# A nanobody against an aldehyde-activating protein

The target surface at issue is a set of strands bordered by loops and a small helical stretch, with aromatic side chains lying among charged ones. It belongs to an aldehyde-activating protein from an unclassified Rhizobacter, and the sequence may be just one domain. Nothing here is measured in a lab: the structures are computed, and each effect is judged by how a prediction rates the interface.

Target: MHQGSCHCGAVRLTLPSTPEVATDCNCSLCRRIGGPWVYFEFGTVTIEGHPGSTEAYVQGDKTLRTIRCRHCGCVTHWEPIDVKAGARHGVHLGNFDPRLIASVRVRKFDGADTWKFLDE

Starting nanobody: QVQLQESGGGLVQAGGSLRLTCALSERSFNLLAMGWFRQPPGKEREFVASLMWFDIGAHYTDSVKGRFTISRDNAENTLYLQMNSLKTEDTAVYYCAAIDLDSTSGRGGADYWGQGTQVTVSS

Modelled complex:
Amino acid sequence: MHQGSCHCGAVRLTLPSTPEVATDCNCSLCRRIGGPWVYFEFGTVTIEGHPGSTEAYVQGDKTLRTIRCRHCGCVTHWEPIDVKAGARHGVHLGNFDPRLIASVRVRKFDGADTWKFLDE
Amino acid sequence: QVQLQESGGGLVQAGGSLRLTCALSERSFNLLAMGWFRQPPGKEREFVASLMWFDIGAHYTDSVKGRFTISRDNAENTLYLQMNSLKTEDTAVYYCAAIDLDSTSGRGGADYWGQGTQVTVSS
Repeated sequence: MHQGSCHCGAVRLTLPSTPEVATDCNCSLCRRIGGPWVYFEFGTVTIEGHPGSTEAYVQGDKTLRTIRCRHCGCVTHWEPIDVKAGARHGVHLGNFDPRLIASVRVRKFDGADTWKFLDE
Repeated sequence: QVQLQESGGGLVQAGGSLRLTCALSERSFNLLAMGWFRQPPGKEREFVASLMWFDIGAHYTDSVKGRFTISRDNAENTLYLQMNSLKTEDTAVYYCAAIDLDSTSGRGGADYWGQGTQVTVSS
């Protein structure tokens, strides 16, 4: 349905459905790599070129990996290190048509300070 | 459905320690932003500590830094709050909380709260 990719095309993503809400987090990592993020059940996002063309970054409490294209550097998604029933992963919407981002309700989350959504 | 159950509260003398436990009964922690809040007597609920997937570490309100430690065990679906050097000002009902970040149904930002566990610090 919705398809996106890193800039060079080596990592390609297909969403299982149209997201309705995305999260714009201001934590230390997210302010550097951007967003916003959408979250889907693990295994429902088709990701071609991973792990063959990607590299991972693990930090924080070490429960997930942030994934980037090893050729062009674009962050495409994150995934859990320990996959369990009900696990999710996050997809970086910067890798999709800007029209998709414009159609999604973006909520700001203060992950750096107050640990709450800042909207309205 | 996400269900949170706190335990480990009680009466403790100032300077003592308690370890709070929050059990998550049916869901993986991987999509939930998890944390601890507290409500002191006669005051509004306030943030204490949190863990986020994307962050370098834990976040704490200033009044508990160096004394409280938040941690989790993903295999047991359990969140902890180790509280050391307790002060009478730490007396409150402590709540475990989770925020569902699911993007598919507008449920992003849905809050889940436990029933609370009373911590009373006597002088």

Numbering is sequential along each chain and follows no antibody scheme. Each round edits the working design, the best nanobody so far. Edited residues always belong to the nanobody, and the residues they touch belong to the target.

## CDR2 and its flanking loops

Round 1 changes tryptophan 53 to asparagine and phenylalanine 54 to leucine in CDR2. Their old contacts are unknown, since the starting nanobody cannot be placed reliably on the target. The pair is predicted to be beneficial and becomes the working design. Both new residues rest against the target's Leu64, and Leu54 also meets Trp78. Smaller side chains may let the loop settle on this hydrophobic patch, though neither edit can be credited alone.

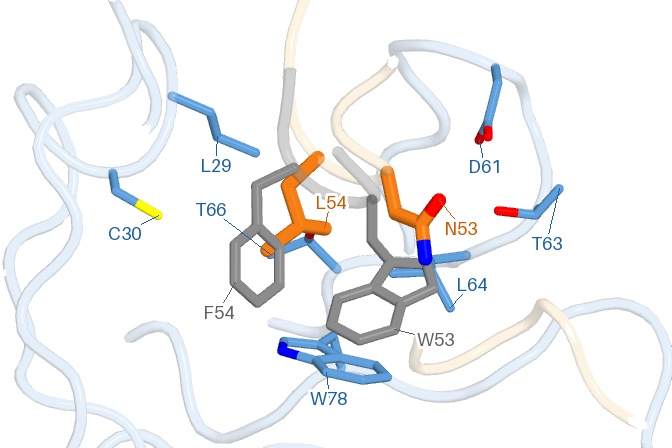
Tryptophan 53 to asparagine and phenylalanine 54 to leucine, with old side chains gray, new ones orange, and target residues including Leu64 and Trp78 blue. The close-ups each come from a single predicted structure, whose polar contacts are dashed; the text counts only contacts that most of the models share.

Round 2 takes methionine 34 to leucine in CDR1 and arginine 107 to glycine in CDR3. The methionine grazes Trp115, while the arginine has no lasting contact. The result is predicted to be neutral, so the working design stays. Leu34 still grazes Trp115, and Gly107 only brushes the target's Arg107. Both positions seem peripheral.

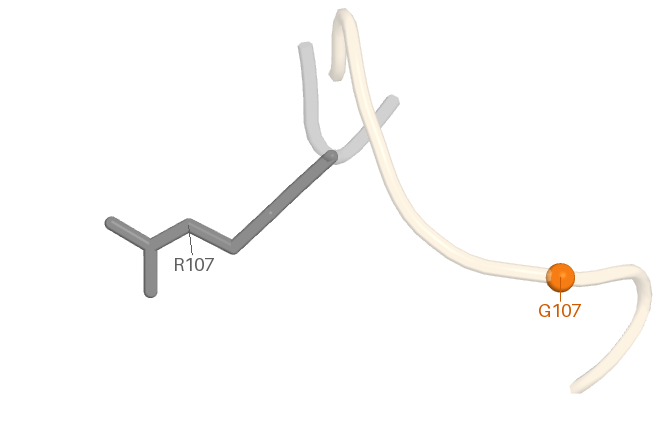
Arginine 107 to glycine, with the old binder laid onto the new pose and no target residue near enough to draw.

In round 3, leucine 31 to phenylalanine in CDR1 accompanies glycine 106 to serine in CDR3. The leucine lies against Arg88, and the glycine's backbone hydrogen-bonds to Glu20. Predicted affinity rises, and both edits are kept. The pose shifts: Ser106 meets Glu120, Phe31 finds no steady partner, and the nanobody's Met52 reaches Cys27. The gain may come from this reseating more than from either side chain.

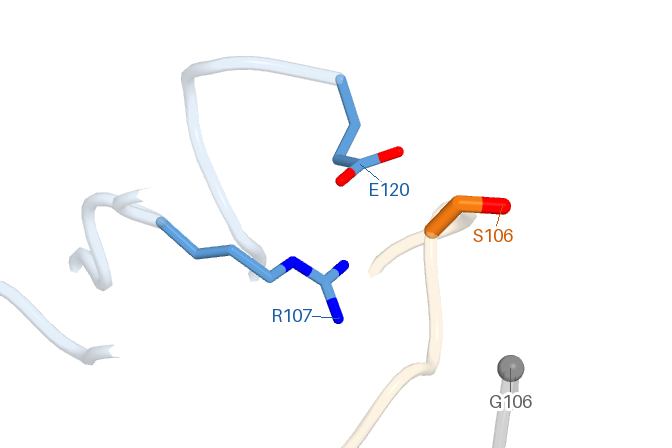
Glycine 106 to serine near target Arg107 and Glu120, with the old binder laid onto the new pose.

Round 4 combines methionine 34 to valine with leucine 54 to phenylalanine. Met34 skims Trp115, while Leu54 sits among Cys30, Trp37, Leu64 and Trp78. This variant scores below the working design and is dropped. Val34 still skims Trp115, and Phe54 adds Cys27, Leu29 and Thr66 to the leucine's partners. The contacts do not explain the loss, though the ring may fit awkwardly or the valine may support its loop poorly.

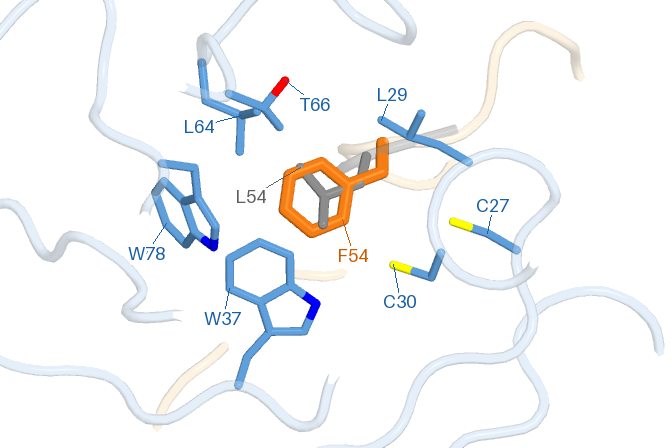
Leucine 54 to phenylalanine among target Cys27, Leu29, Cys30, Trp37, Leu64, Thr66 and Trp78.

## Around the target's Arg88, Phe109 and Trp115

Round 5 changes asparagine 30 to tyrosine and alanine 33 to phenylalanine in CDR1, and isoleucine 56 to arginine in CDR2. Asn30 touches Ala87 and Arg88 and hydrogen-bonds to the latter's backbone. Ala33 meets Phe109 and Trp115, and Ile56 brushes Tyr57, Gln59 and Gly60. The set is predicted to be deleterious and is discarded. In a shifted pose, Tyr30 loses its hold and Phe33 gains no new partner. Arg56 bonds through its backbone to Gln59 but nears the target's Arg32. Both the lost bond at position 30 and charge repulsion could contribute.

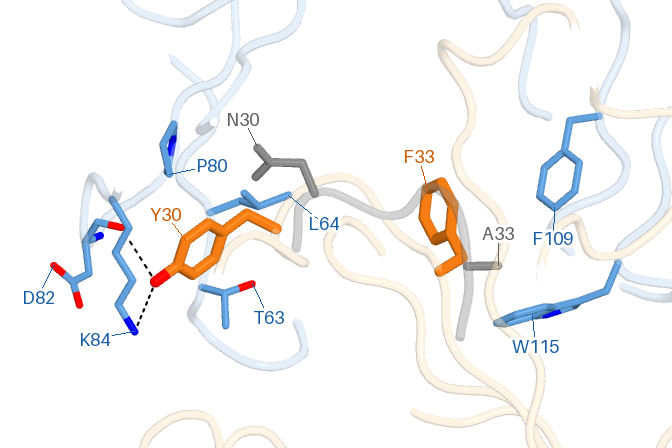
Asparagine 30 to tyrosine and alanine 33 to phenylalanine, with target residues including Pro80, Lys84, Phe109 and Trp115.

Round 6 tries asparagine 30 to tryptophan with serine 106 to lysine. The asparagine holds the Arg88 backbone, and the serine touches Glu120. Predicted affinity falls, and the working design stands. The pose moves, and neither new residue keeps a steady contact, even though lysine might have paired with the glutamate. As with tyrosine, a large ring at position 30 seems a poor substitute for a small hydrogen-bonding amide.

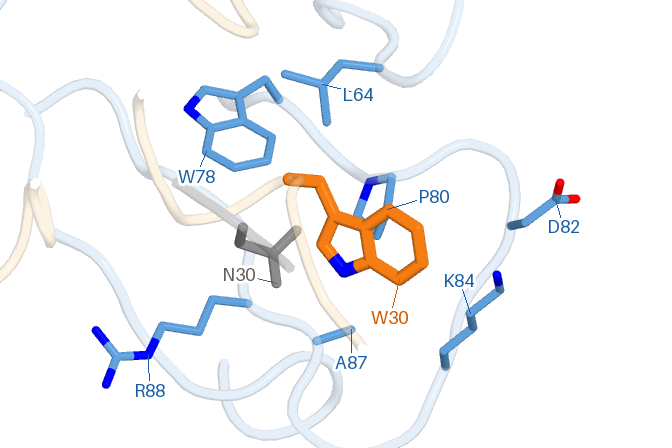
Asparagine 30 to tryptophan, with target residues including Trp78, Ala87 and Arg88.

Round 7 brings methionine 52 to serine in CDR2 and serine 103 to isoleucine in CDR3. Met52 contacts Cys27, Phe109 and Gly111, while Ser103 touches Phe117 and bonds through its backbone to the target's Arg107. The variant scores far below the working design and is rejected. No reliable placement remains, so new contacts cannot be read. Serine may leave a gap where methionine lay, or branched isoleucine may disturb CDR3.

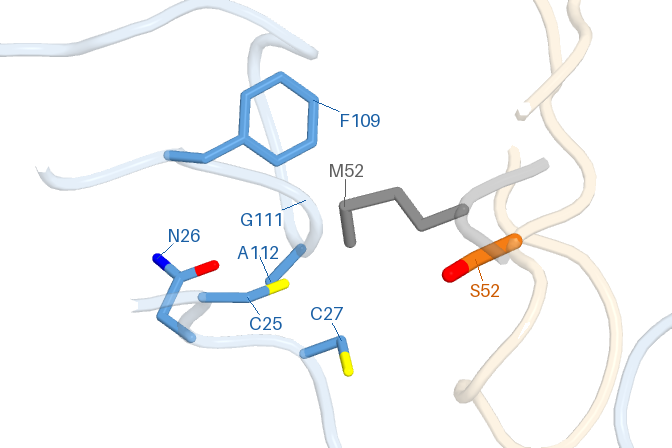
Methionine 52 to serine, with target residues including Cys27, Phe109 and Gly111.

Round 8 makes three edits: leucine 54 to methionine and, in CDR3, isoleucine 99 to valine and leucine 101 to phenylalanine. Leu54 occupies its patch by Trp37 and Trp78, Ile99 meets Phe109 and Trp115, and Leu101 lies against Tyr39, Trp78 and Arg88. Together they are predicted to be deleterious, and none is kept. Met54 and Val99 retain their partners, but Phe101 trades Trp78 and Arg88 for Thr23, Phe109 and Phe117. The pose shifts, and the nanobody's Asn30 loses its side-chain bond to Arg88. The ring is a plausible, unproven cause.

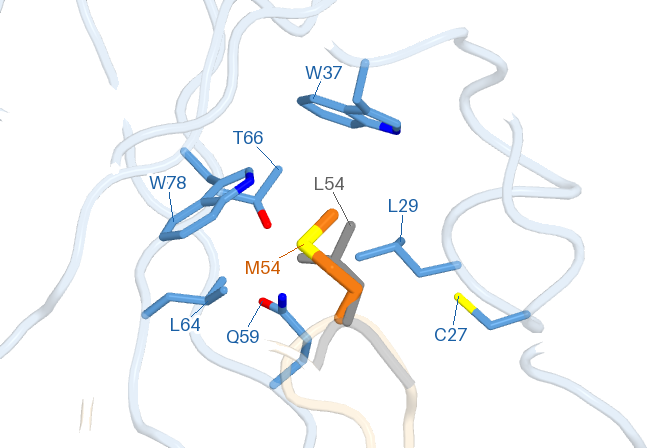
Leucine 54 to methionine, with target residues including Trp37, Leu64 and Trp78.

Round 9 pairs aspartate 100 to threonine with serine 103 to lysine, both in CDR3. Asp100 forms a salt bridge with Arg88, and Ser103 contacts the target's Arg107 and Phe117. Predicted affinity falls, so the pair is set aside. Thr100 has no steady partner, and Lys103 keeps Phe117 but loses the backbone bond. Removing an acid and adding a base probably suits this arginine-bearing surface poorly.

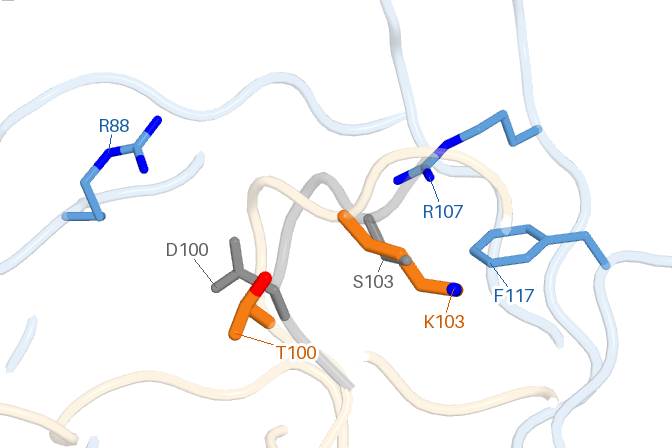
Aspartate 100 to threonine and serine 103 to lysine, with target Arg88, Arg107 and Phe117.

## From the target's Gly60 loop across to Tyr39

Round 10 changes phenylalanine 29 to aspartate in CDR1 and isoleucine 56 to valine in CDR2. The phenylalanine has no lasting contact, and the isoleucine only skims Tyr57, Gln59 and Gly60. The variant scores above the working design and replaces it. Asp29 rests on Thr63 and Leu64, and Val56 on Gly60 and Asp61. The nanobody's Arg27 and Asn30 gain hydrogen bonds to the backbone of Asp82 and Gly86, respectively, while its Asn53 and Leu54 leave Leu64. Trimming the two side chains may let both loops seat more closely.

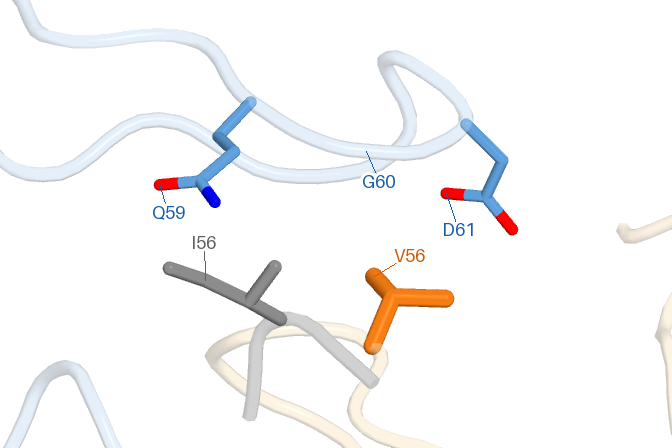
Isoleucine 56 to valine beside target Gln59, Gly60 and Asp61, with the old binder laid onto the new pose.

Round 11 tests aspartate 29 to serine and aspartate 100 to serine. The first acid lies against Thr63 and Leu64, and the second pairs with Arg88. The change is predicted to be deleterious and is not adopted. Ser29 makes only glancing contacts, and Ser100 has no steady partner. Serine is probably too short at the first site, and it cannot form a salt bridge at the second.

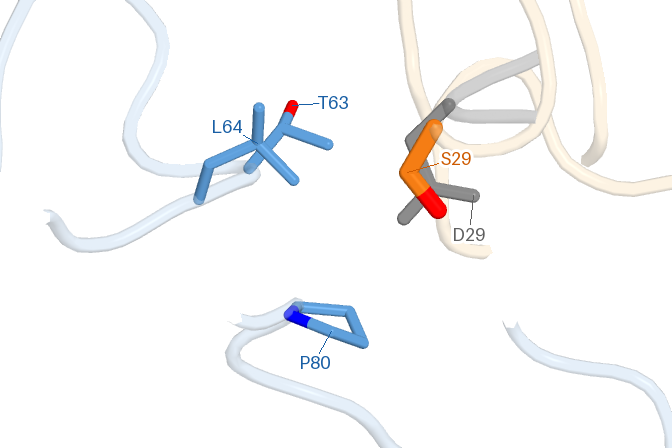
Aspartate 29 to serine near target Thr63, Leu64 and Pro80.

Round 12 edits CDR3 with isoleucine 99 to valine, aspartate 102 to asparagine and arginine 107 to glycine. Ile99 touches Phe109, Trp115 and Phe117, Asp102 forms another salt bridge with Arg88, and the nanobody's Arg107 brushes the target's Arg107, Lys116, Phe117 and Glu120. Predicted affinity rises, and all three carry forward. Val99 keeps Trp115 and Phe117, while Gly107 stays marginal. Asn102 lies against Tyr39 and hydrogen-bonds to its backbone. With the nanobody's Asp100 already pairing with Arg88, an amide may be more useful here than another acid, although this round cannot separate the edits.

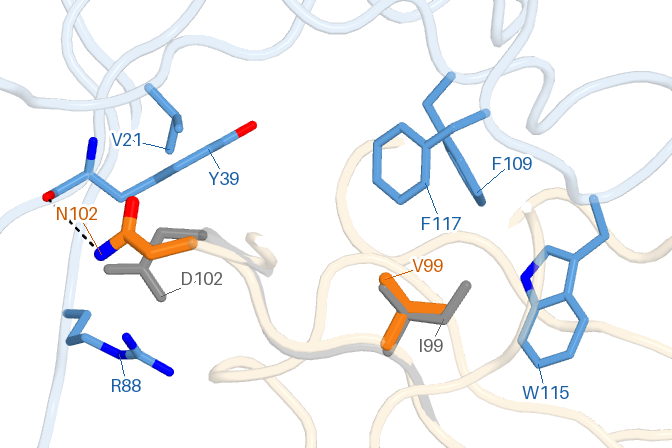
Isoleucine 99 to valine and aspartate 102 to asparagine, with target residues including Tyr39, Arg88, Trp115 and Phe117.

Round 13 joins aspartate 29 to serine with asparagine 102 to aspartate. Asp29 contacts Thr63 and Leu64, and Asn102 holds Tyr39. The pair is predicted to be strongly deleterious, and the working design is retained. Ser29 again touches only lightly, and Asp102 gives up Tyr39 to bridge with Arg88. The result fits a preference for the amide, but the serine may share the blame.

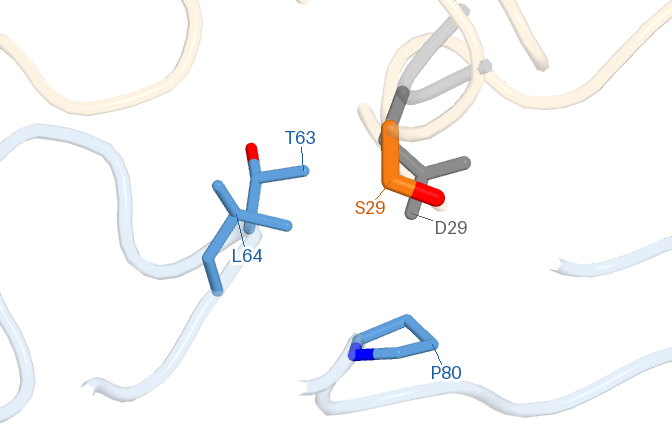
Aspartate 29 to serine, shown with target Thr63, Leu64 and Pro80.

## Charged residues across the interface

Round 14 changes glutamate 26 to tryptophan in CDR1 and aspartate 100 to tyrosine. The glutamate grazes Arg88, and the aspartate forms its salt bridge there. Predicted affinity falls sharply, and both edits are dropped. Trp26 has no steady contact, and Tyr100 merely brushes Arg88. Removing two acids near that arginine is a likely cause, consistent with the threonine and serine variants at position 100.

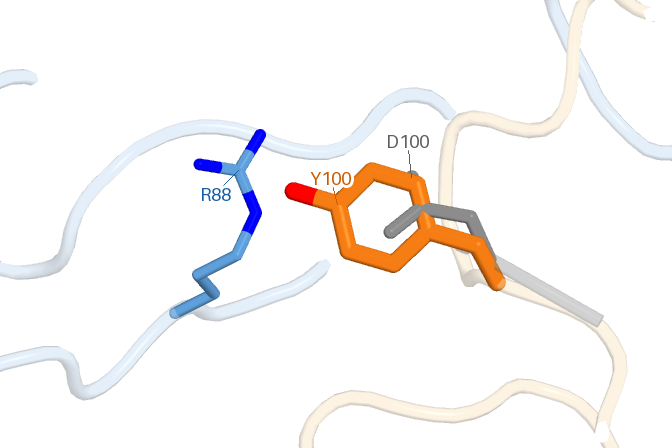
Aspartate 100 to tyrosine beside target Arg88.

Round 15 takes valine 56 to glutamate and, in CDR3, glycine 108 to tyrosine. The valine rests on Gly60 and Asp61, and the glycine skims Trp115, Lys116 and Phe117. This variant scores below the working design, which stays. Tyr108 meets Lys116. Glu56 keeps the valine's partners and hydrogen-bonds to the Asp61 backbone, but it also brings two negative charges together. That repulsion may outweigh the added contacts.

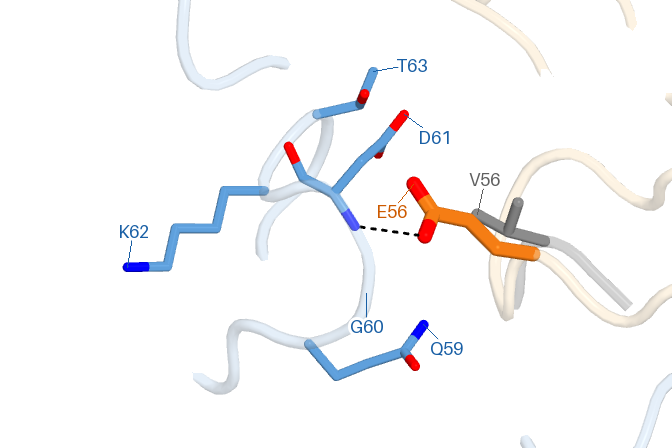
Valine 56 to glutamate beside target residues Gln59 through Thr63.

## What this target wants

The best design is the one from round 12, carrying the edits of rounds 1, 3, 10 and 12. It scores far above the start, and its interface is predicted with confidence.

Final nanobody: QVQLQESGGGLVQAGGSLRLTCALSERSDNFLAMGWFRQPPGKEREFVASLMNLDVGAHYTDSVKGRFTISRDNAENTLYLQMNSLKTEDTAVYYCAAVDLNSTSSGGGADYWGQGTQVTVSS

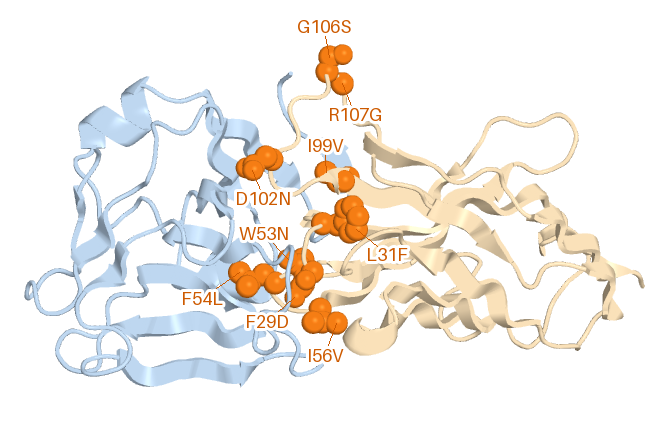
The whole final complex, with the target pale blue, the binder pale orange and side chains that differ from the start as orange spheres.

The predictions favor a hydrophobic center of modest side chains. The nanobody's Leu32, Ala33, Met52 and Val99 cover the target's Phe109, Trp115 and Phe117, while framework Phe37 and Phe47 also meet Trp115. Leucine is favored at nanobody position 54, against Trp37 and Trp78, and at 101, against Tyr39, Trp78 and Arg88.

Around this center, the predictions favor short polar residues on the nanobody: Asp100 for the salt bridge with Arg88, Asn30 and Asn102 for hydrogen bonds to the target's backbone, and Ser103 beside the target's Arg107. Its Asp29 and small, uncharged Val56 suit the stretch from Gly60 to Leu64.

They disfavor variants that remove the acid at nanobody position 100, put rings at 30, 54 or 101, shorten 29 or 52 to serine, or place a charge at 56. Every round combines edits, so these preferences are inferences, firmest where several substitutions agree, as at positions 30 and 100.